The target is an archaeal secondary thiamine-phosphate synthase enzyme.

Target sequence: MKLKIETSKRIELIDITQEAQEEVRISGIQEGICIISARHTTAGIIINENESGLKEDILNLLERLVPPGAGYKHDRIDNNADAHLKAVLLGTSETLPVVQGKLELGTWQSIFFAEMDGPRQRTVNLTILKIA

Starting nanobody, numbered sequentially along the chain: ELQLVESGGGLVQAGGSLTVSCAASGFTVSGQGKGWSRQAPGKERELVAGITPRGRTNYADTVKGRFTISRDNAKNTLYLQMNSLKPEDTAMYYCARSRIPTVFRPSMILYWGQGTQVTVSG

Structure prediction before any mutation:
């Protein structure tokens, strides 16, 4: 299953938890594994709390660790090396158990699509594997 | 450039009908999840009606059976036909589009227009 997402900022977190749960529900799989992956080198998937201050803190941390235009060699061809490096730090996929037809998330866990080089049209793959 | 322009609002007596429209530019009406929201004075904005790229519609319980969302792909325009209007339908009506084509919910609204006022007297 592919989820198409339009992003609107250069860097942003988009909570896709409800969309992921709906895809698990539609699959009819009661026990299994769900792999959530970004099909991009400048975007990532993370799981954390959907709280506005924390989301700002996460993005500010990434900007501090990987400032744009800091002499990166990749900027010789694309001017977005910071976005690639941020995606490396975040990772491009998450794996979650499916239990009783739902993604097994803790109370405060949300699934975010992390845009590091927007605005863009993006694709997230949700792969749901049944377990016996 | 993406633009959503609402029109067709006005003053209507209770029990009357009104159609509001939304002209879209910079994207196609058929290719995106879109819909209508409204905001009454002193209240939070609420989703009223939505339509998916495949044409599947949904409605808030407060308007179900009275309101009909539709689209004209040739004119790139979204419509809301409002029948049996009540004073509680008085609100600013906004059209909006979703960042995910198959989803129309508040956290996924990417952009909405300036709105058109609907006032129901009586």
């Amino acid at each position: 299953m592919k989820l198409k997402i339009e992003t609107s900022k250069r860097i942003e977190l988009i909570d896709i938890t409800q969309e992921a749960q709906e895809e698990v529900r539609i699959s009819g799989i009661q026990e299994g594994i769900c792999i959530i992956s970004a099909r991009h080198t400048t975007a990532g998937i993370i799981i954390n709390e959907n709280e506005s201050g924390l989301k700002e803190d996460i993005l500010n941390l990434l900007e501090r660790l990987v400032p744009p235009g800091a002499g990166y060699k990749h900027d010789r061809i694309d001017n977005n090396a910071d976005a690639h490096l941020k995606a490396v730090l975040l990772g491009t996929s998450e794996t979650l158990p499916v239990v009783q037809g739902k993604l097994e998330l803790g109370t405060w866990q949300s699934i975010f699509f992390a845009e590091m080089d927007g605005p863009r049209q993006r694709t997230v793959n949700l792969t749901i594997l049944k377990i016996a | 450039e993406l633009q959503l322009v609402e029109s067709g609002g006005g003053l209507v007596q209770a029990g009357g009908s009104l159609t509001v429209s939304c002209a879209a530019s910079g994207f196609t009406v058929s290719g995106q999840g879109k819909g209508w929201s409204r905001q009454a004075p002193g209240k939070e904005r609420e989703l009223v009606a939505g339509i998916t790229p495949r044409g599947r519609t949904n409605y808030a319980d407060t308007v179900k059976g009275r309101f009909t969302i539709s689209r004209d792909n040739a004119k790139n325009t979204l419509y809301l036909q409002m029948n049996s209007l009540k004073p509680e339908d008085t609100a600013m009506y906004y059209c909006a589009r979703s960042r995910i084509p198959t989803v129309f919910r508040p956290s996924m609204i990417l952009y909405w227009g300036q709105g058109t006022q609907v006032t129901v007297s009586g």

All structures and effects on binding described here come from a predictive model, and none is measured in a laboratory.

Problem: What happens when the binder's CDR3 takes four edits at once: Arg97 to Gly, Val103 to Leu, Arg105 to Gly and Leu110 to His?

Solution: The candidate is inferior by the score, so the starting design remains the incumbent, the best so far. There, Arg97 and Arg105 form salt bridges with target Glu6 and Glu19 respectively, Val103 rests against that Glu19, and Leu110 lies on target Glu6 and Ser8. The candidate cannot be placed reliably. Removing two positive charges is a plausible cause, but no edit is isolated.

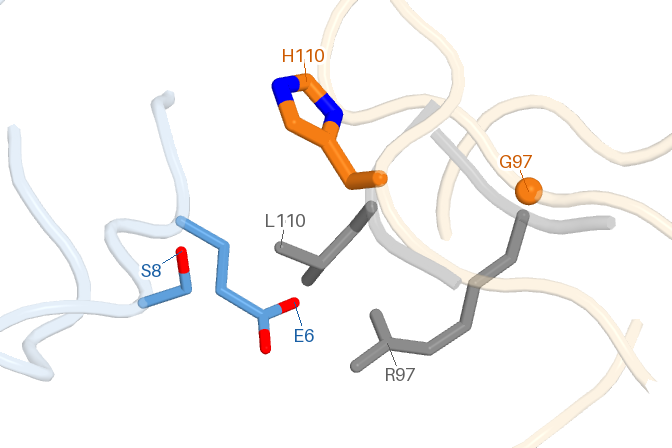
Leu110 to His and Arg97 to Gly are overlaid on the earlier pose near target Glu6 and Ser8, with old side chains gray, new ones orange and target residues blue. Here and below, any dashes link polar atoms that lie close in one sampled model; the text follows the consensus of the predictions, so the two can differ.

Problem: How does Gln32 to Trp, in CDR1, fare?

Solution: It is superior by the score and becomes the incumbent. Gln32 has no consistent contact, whereas Trp32 grazes target Glu6 and Gln121. The broad ring may reach surface that glutamine leaves uncovered.

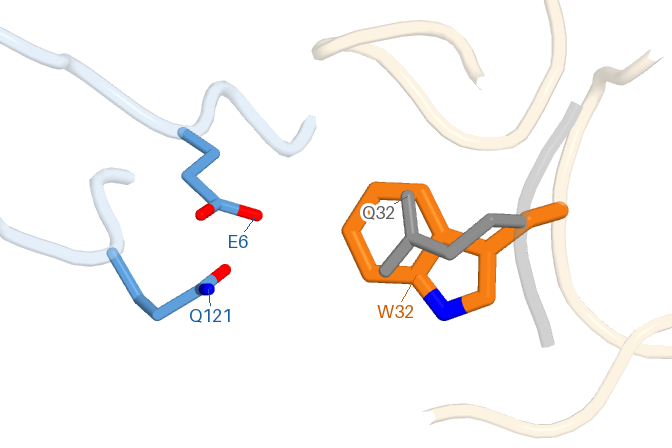
Gln32 to Trp is shown with target Glu6 and Gln121.

Problem: What follows from Arg99 to Leu in CDR3?

Solution: By the score, this candidate is far inferior, and it is dropped. Arg99 hydrogen-bonds to the backbone of target Glu6, lies against target Glu6 and Ile14, and forms a salt bridge with target Glu12. With leucine, no dependable binding arrangement emerges, suggesting that hydrophobic bulk cannot replace the long, charged side chain.

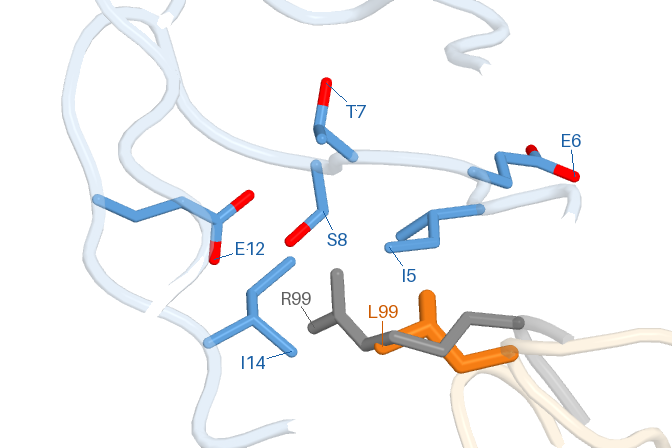
Arg99 to Leu is overlaid on the earlier pose near target Glu6, Glu12 and Ile14.

Problem: And Arg97 to Lys, which keeps the charge?

Solution: The result is far inferior by the score, so Arg97 stays. Arginine pairs with target Glu6, while the lysine candidate's placement is uncertain. Charge alone seems insufficient, and arginine's reach or its flat, hydrogen-bonding tip may matter.

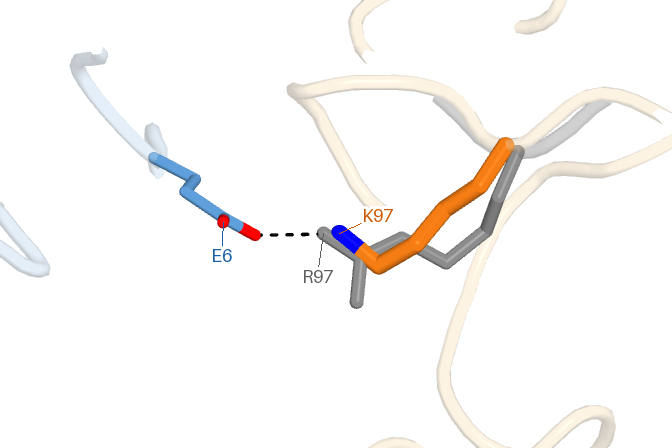
Arg97 to Lys appears beside target Glu6.

Problem: What comes of combining Trp32 to Tyr, Arg97 to Lys, Arg99 to Ile and Arg105 to Lys?

Solution: The combination is far inferior by the score and is set aside. The incumbent's three arginines pair with target Glu6, Glu12 and Glu19, and Trp32 makes light contact. The candidate has no trustworthy pose. Lys97 is already damaging alone, so the effects of the other edits remain unknown.

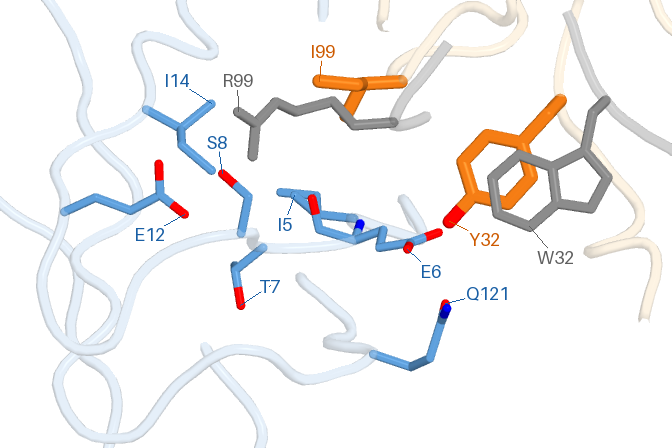
Arg99 to Ile and Trp32 to Tyr are overlaid on the earlier pose near target Glu6, Glu12, Ile14 and Gln121.

Problem: What does Tyr111 to Pro do at the end of CDR3?

Solution: It makes the design far inferior by the score, and the incumbent stands. Tyr111 rests against target Glu6 and hydrogen-bonds to it. With proline, the model cannot settle on a complex. Loss of the ring and hydroxyl could be responsible, as could proline's constraint on the backbone.

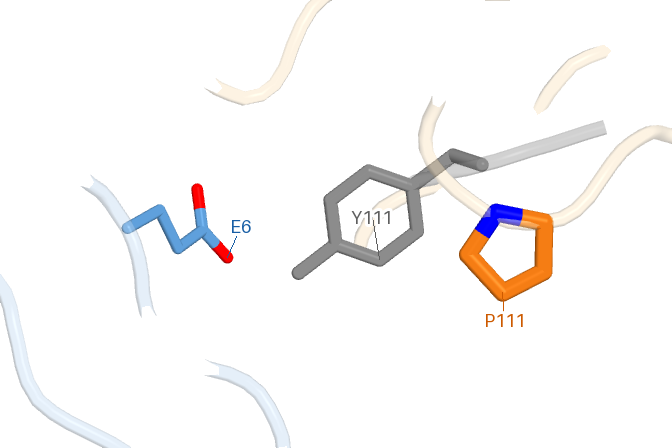
Tyr111 to Pro is overlaid on the earlier pose beside target Glu6.

Problem: Where does Val103 to Ser, in CDR3, rank?

Solution: This candidate is superior by the score and takes over as incumbent. Valine only presses against target Glu19, while serine keeps that contact and adds a hydrogen bond. A hydroxyl probably suits the neighboring carboxylate better than a methyl group does. Binder Met108 also gains contact with target Ile16.

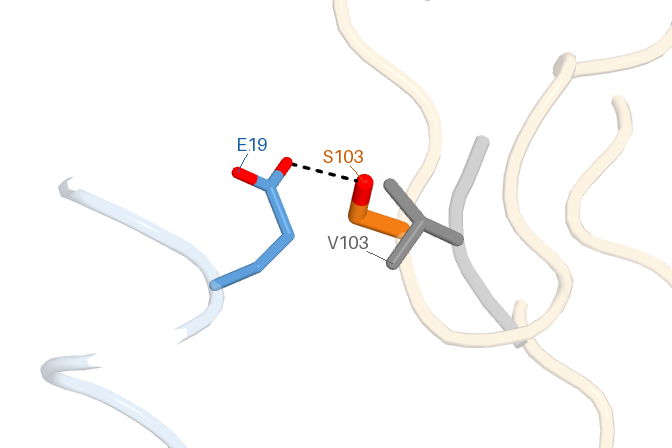
Val103 to Ser is drawn with target Glu19.

Problem: What about Pro101 to Asp in the same loop?

Solution: The edit is far superior by the score and is carried forward. Pro101 simply leans on target Lys4, whereas Asp101 also hydrogen-bonds to that residue's backbone, including a bond between the two main chains. Binder Gly31 gains a backbone hydrogen bond to target Lys4, and binder Trp32 settles against target Lys4 and Ile5. Proline lacks a backbone NH, so the benefit may owe as much to removing proline as to adding aspartate.

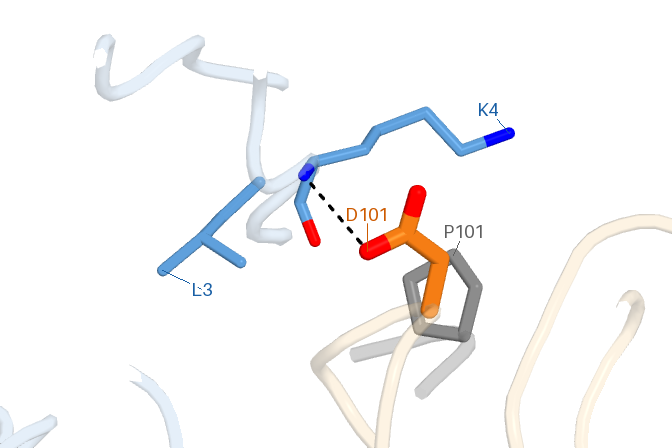
Pro101 to Asp is shown with target Leu3 and Lys4.

Problem: How does this incumbent respond to Arg97 to Asn?

Solution: The candidate is far inferior by the score and is discarded. The incumbent's salt bridge to target Glu6 gives way to an uncertain pose. Short, neutral asparagine presumably offers neither the reach nor the charge of arginine.

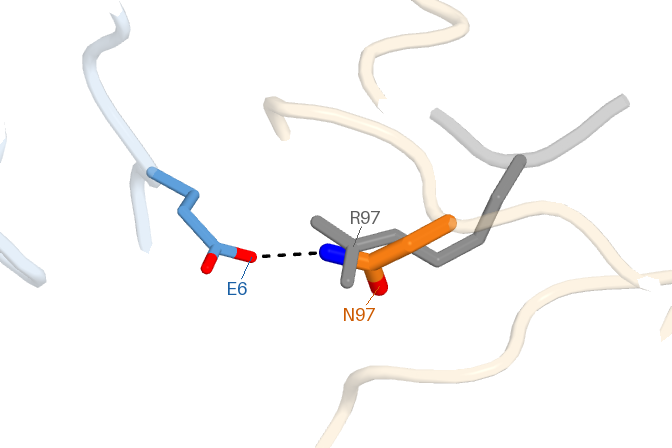
Arg97 to Asn appears beside target Glu6.

Problem: What is the effect of Leu110 to Asp in CDR3?

Solution: By the score it is far inferior, so leucine remains. Leu110 sits against target Glu6, and the aspartate candidate cannot be positioned with confidence. A likely reason is that the edit removes nonpolar surface and puts a negative charge near a glutamate.

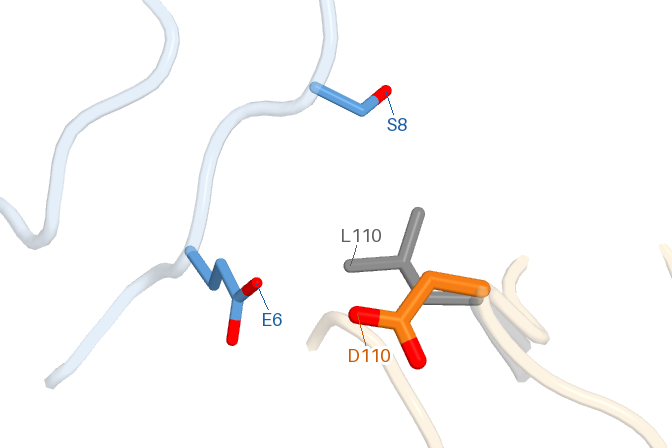
Leu110 to Asp is overlaid on the earlier pose near target Glu6 and Ser8.

Problem: What if a charge is reversed, with Arg99 to Glu?

Solution: The reversal is far inferior by the score and is not kept. Glu99 retains the main-chain bond to target Glu6, but like charges now meet at target Glu12, and its contacts with target Ser8 and Ile14 disappear. Binder Gly31, Trp32 and Met108 also lose contacts, although Leu110 gains one with target Ser8. Repulsion probably compounds the loss of the salt bridge.

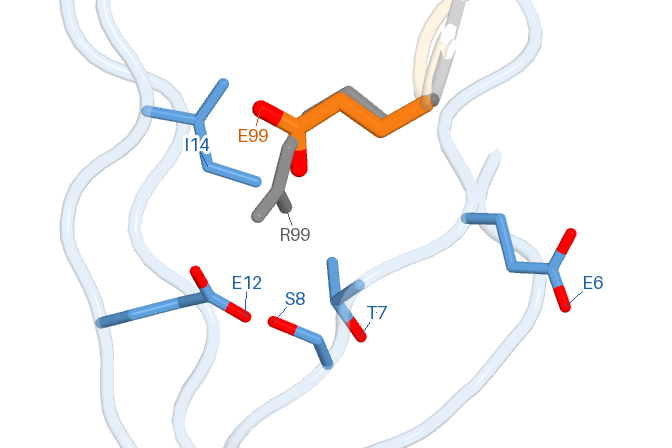
Arg99 to Glu is drawn with target Glu6, Ser8, Glu12 and Ile14.

Problem: How does Trp32 to Leu compare?

Solution: Leucine is far inferior by the score, and the incumbent holds. Trp32 now spans target Lys4, Ile5, Glu6 and Gln121, of which Leu32 only brushes Lys4 and Glu6. Binder Gly31 loses its hydrogen bond, though Asp101 picks up contact with target Leu3. The site appears to reward a broad ring over hydrophobicity alone.

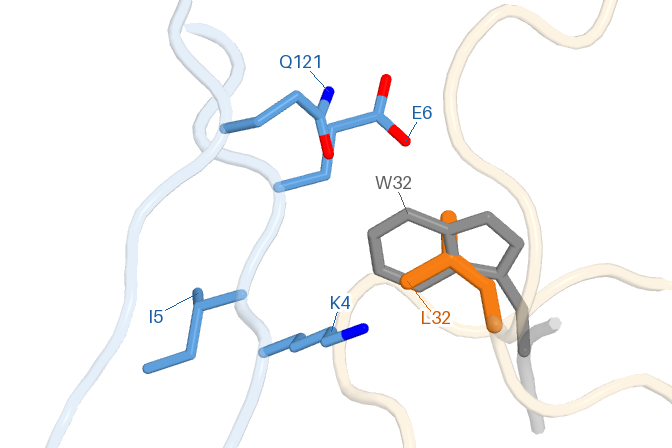
Trp32 to Leu is shown with target Lys4, Ile5, Glu6 and Gln121.

Problem: What results from Gly31 to Gln in CDR1, together with Thr102 to Arg, Met108 to Asn and Leu110 to Asn in CDR3?

Solution: The set is far inferior by the score, and none of it is retained. Arg102 keeps threonine's contact with target Leu3, adding a salt bridge to target Glu23 and a hydrogen bond to the backbone of target Lys2. Asn108 bonds to target Glu19 but gives up methionine's packing against target Ile14 and Ile16. Gln31 loses the bond to target Lys4, Asn110 only skims target Glu6, and binder Trp32 and Arg99 shed contacts too. The new polar bonds apparently fail to offset these losses, though no single edit can be blamed.

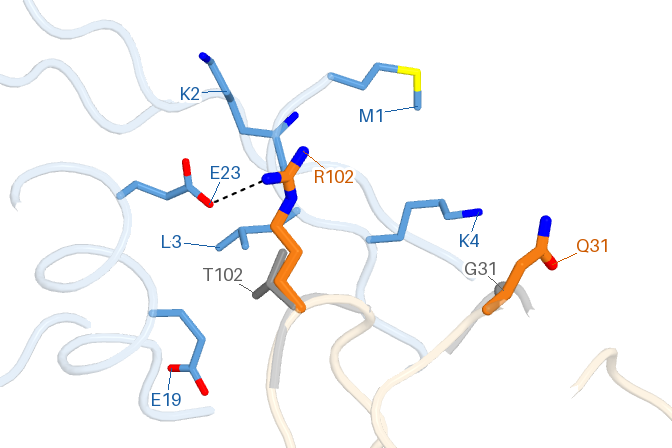
Thr102 to Arg and Gly31 to Gln appear with target Lys2, Leu3, Lys4 and Glu23.

Problem: And a neutral, polar replacement, Arg99 to Asn?

Solution: This candidate is far inferior by the score, leaving the incumbent unchanged. Asn99 still touches target Glu6 and pairs with its backbone, but no longer engages target Ser8, Glu12 or Ile14. Binder Gly31 also loses its bond to target Lys4. With no repulsion introduced, the result suggests that arginine's side-chain contacts matter in themselves.

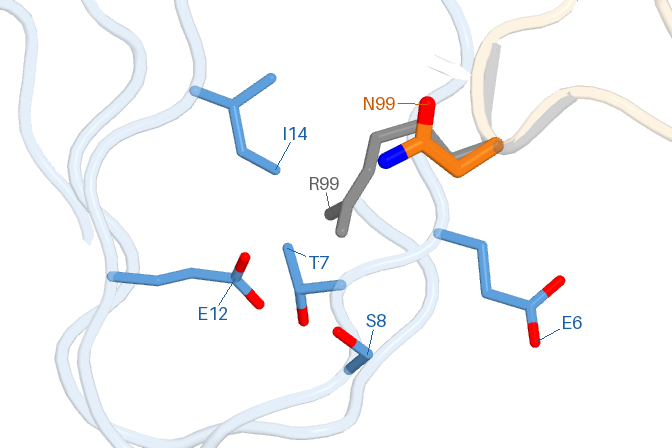
Arg99 to Asn is drawn with target Glu6, Ser8, Glu12 and Ile14.

Problem: What happens with Lys34 to Val in CDR1, Pro53 to Ala in CDR2, and Thr102 to Val and Phe104 to Ile in CDR3?

Solution: The candidate is superior by the score, and all four edits enter the incumbent. Val102 keeps threonine's contact with target Leu3 and adds one with target Glu19, while binder Asp101 now touches target Leu3 too. The other three positions have no stable target contact before or after. The contacts explain the gain only partly, and the credit cannot be divided.

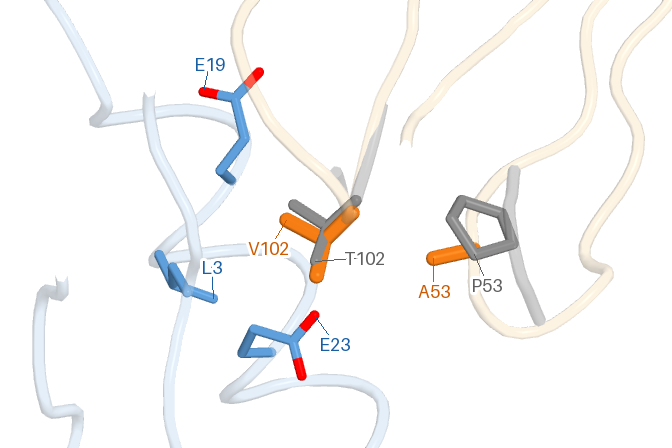
Thr102 to Val and Pro53 to Ala are shown with target Leu3, Glu19 and Glu23.

This incumbent is the best of the series, far superior to the start by the score, with a confidently predicted interface. It carries Gln32 to Trp, Lys34 to Val, Pro53 to Ala, Pro101 to Asp, Thr102 to Val, Val103 to Ser and Phe104 to Ile.

Final sequence: ELQLVESGGGLVQAGGSLTVSCAASGFTVSGWGVGWSRQAPGKERELVAGITARGRTNYADTVKGRFTISRDNAKNTLYLQMNSLKPEDTAMYYCARSRIDVSIRPSMILYWGQGTQVTVSG

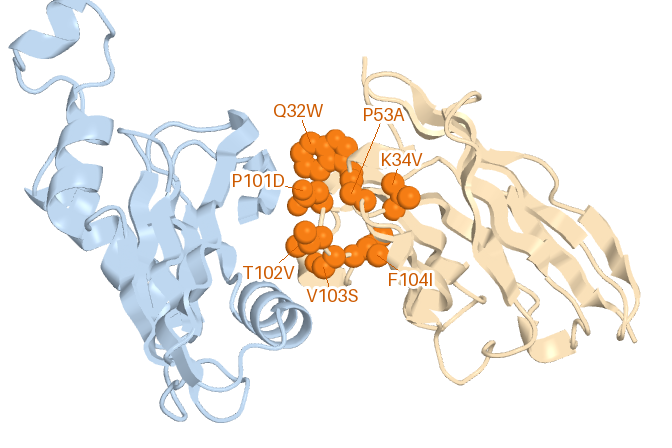
The whole final complex shows the target in pale blue and the binder in pale orange, with side chains that differ from the start as orange spheres.

What, then, does this target want? The predictions favor a binder whose CDR3 meets the target's glutamates with arginines: Arg97 at target Glu6, Arg99 at target Glu12 and Arg105 at target Glu19, although Arg105 is never edited alone. They also favor a broad aromatic ring at binder position 32, a residue at 101 that can pair with the backbone of target Lys4, and a small hydroxyl side chain at 103. Binder Leu110 and Tyr111 support the contact with target Glu6. Nonpolar Ile100, Val102 and Met108 cover target Leu3, Ile5, Ile14 and Ile16, though their separate contributions are untested.

The predictions disfavor replacing binder Arg97, even with lysine, or exchanging Arg99 for a shorter neutral or acidic residue. They likewise weigh against shrinking Trp32 to leucine, putting aspartate at 110, and placing proline at 101 or 111.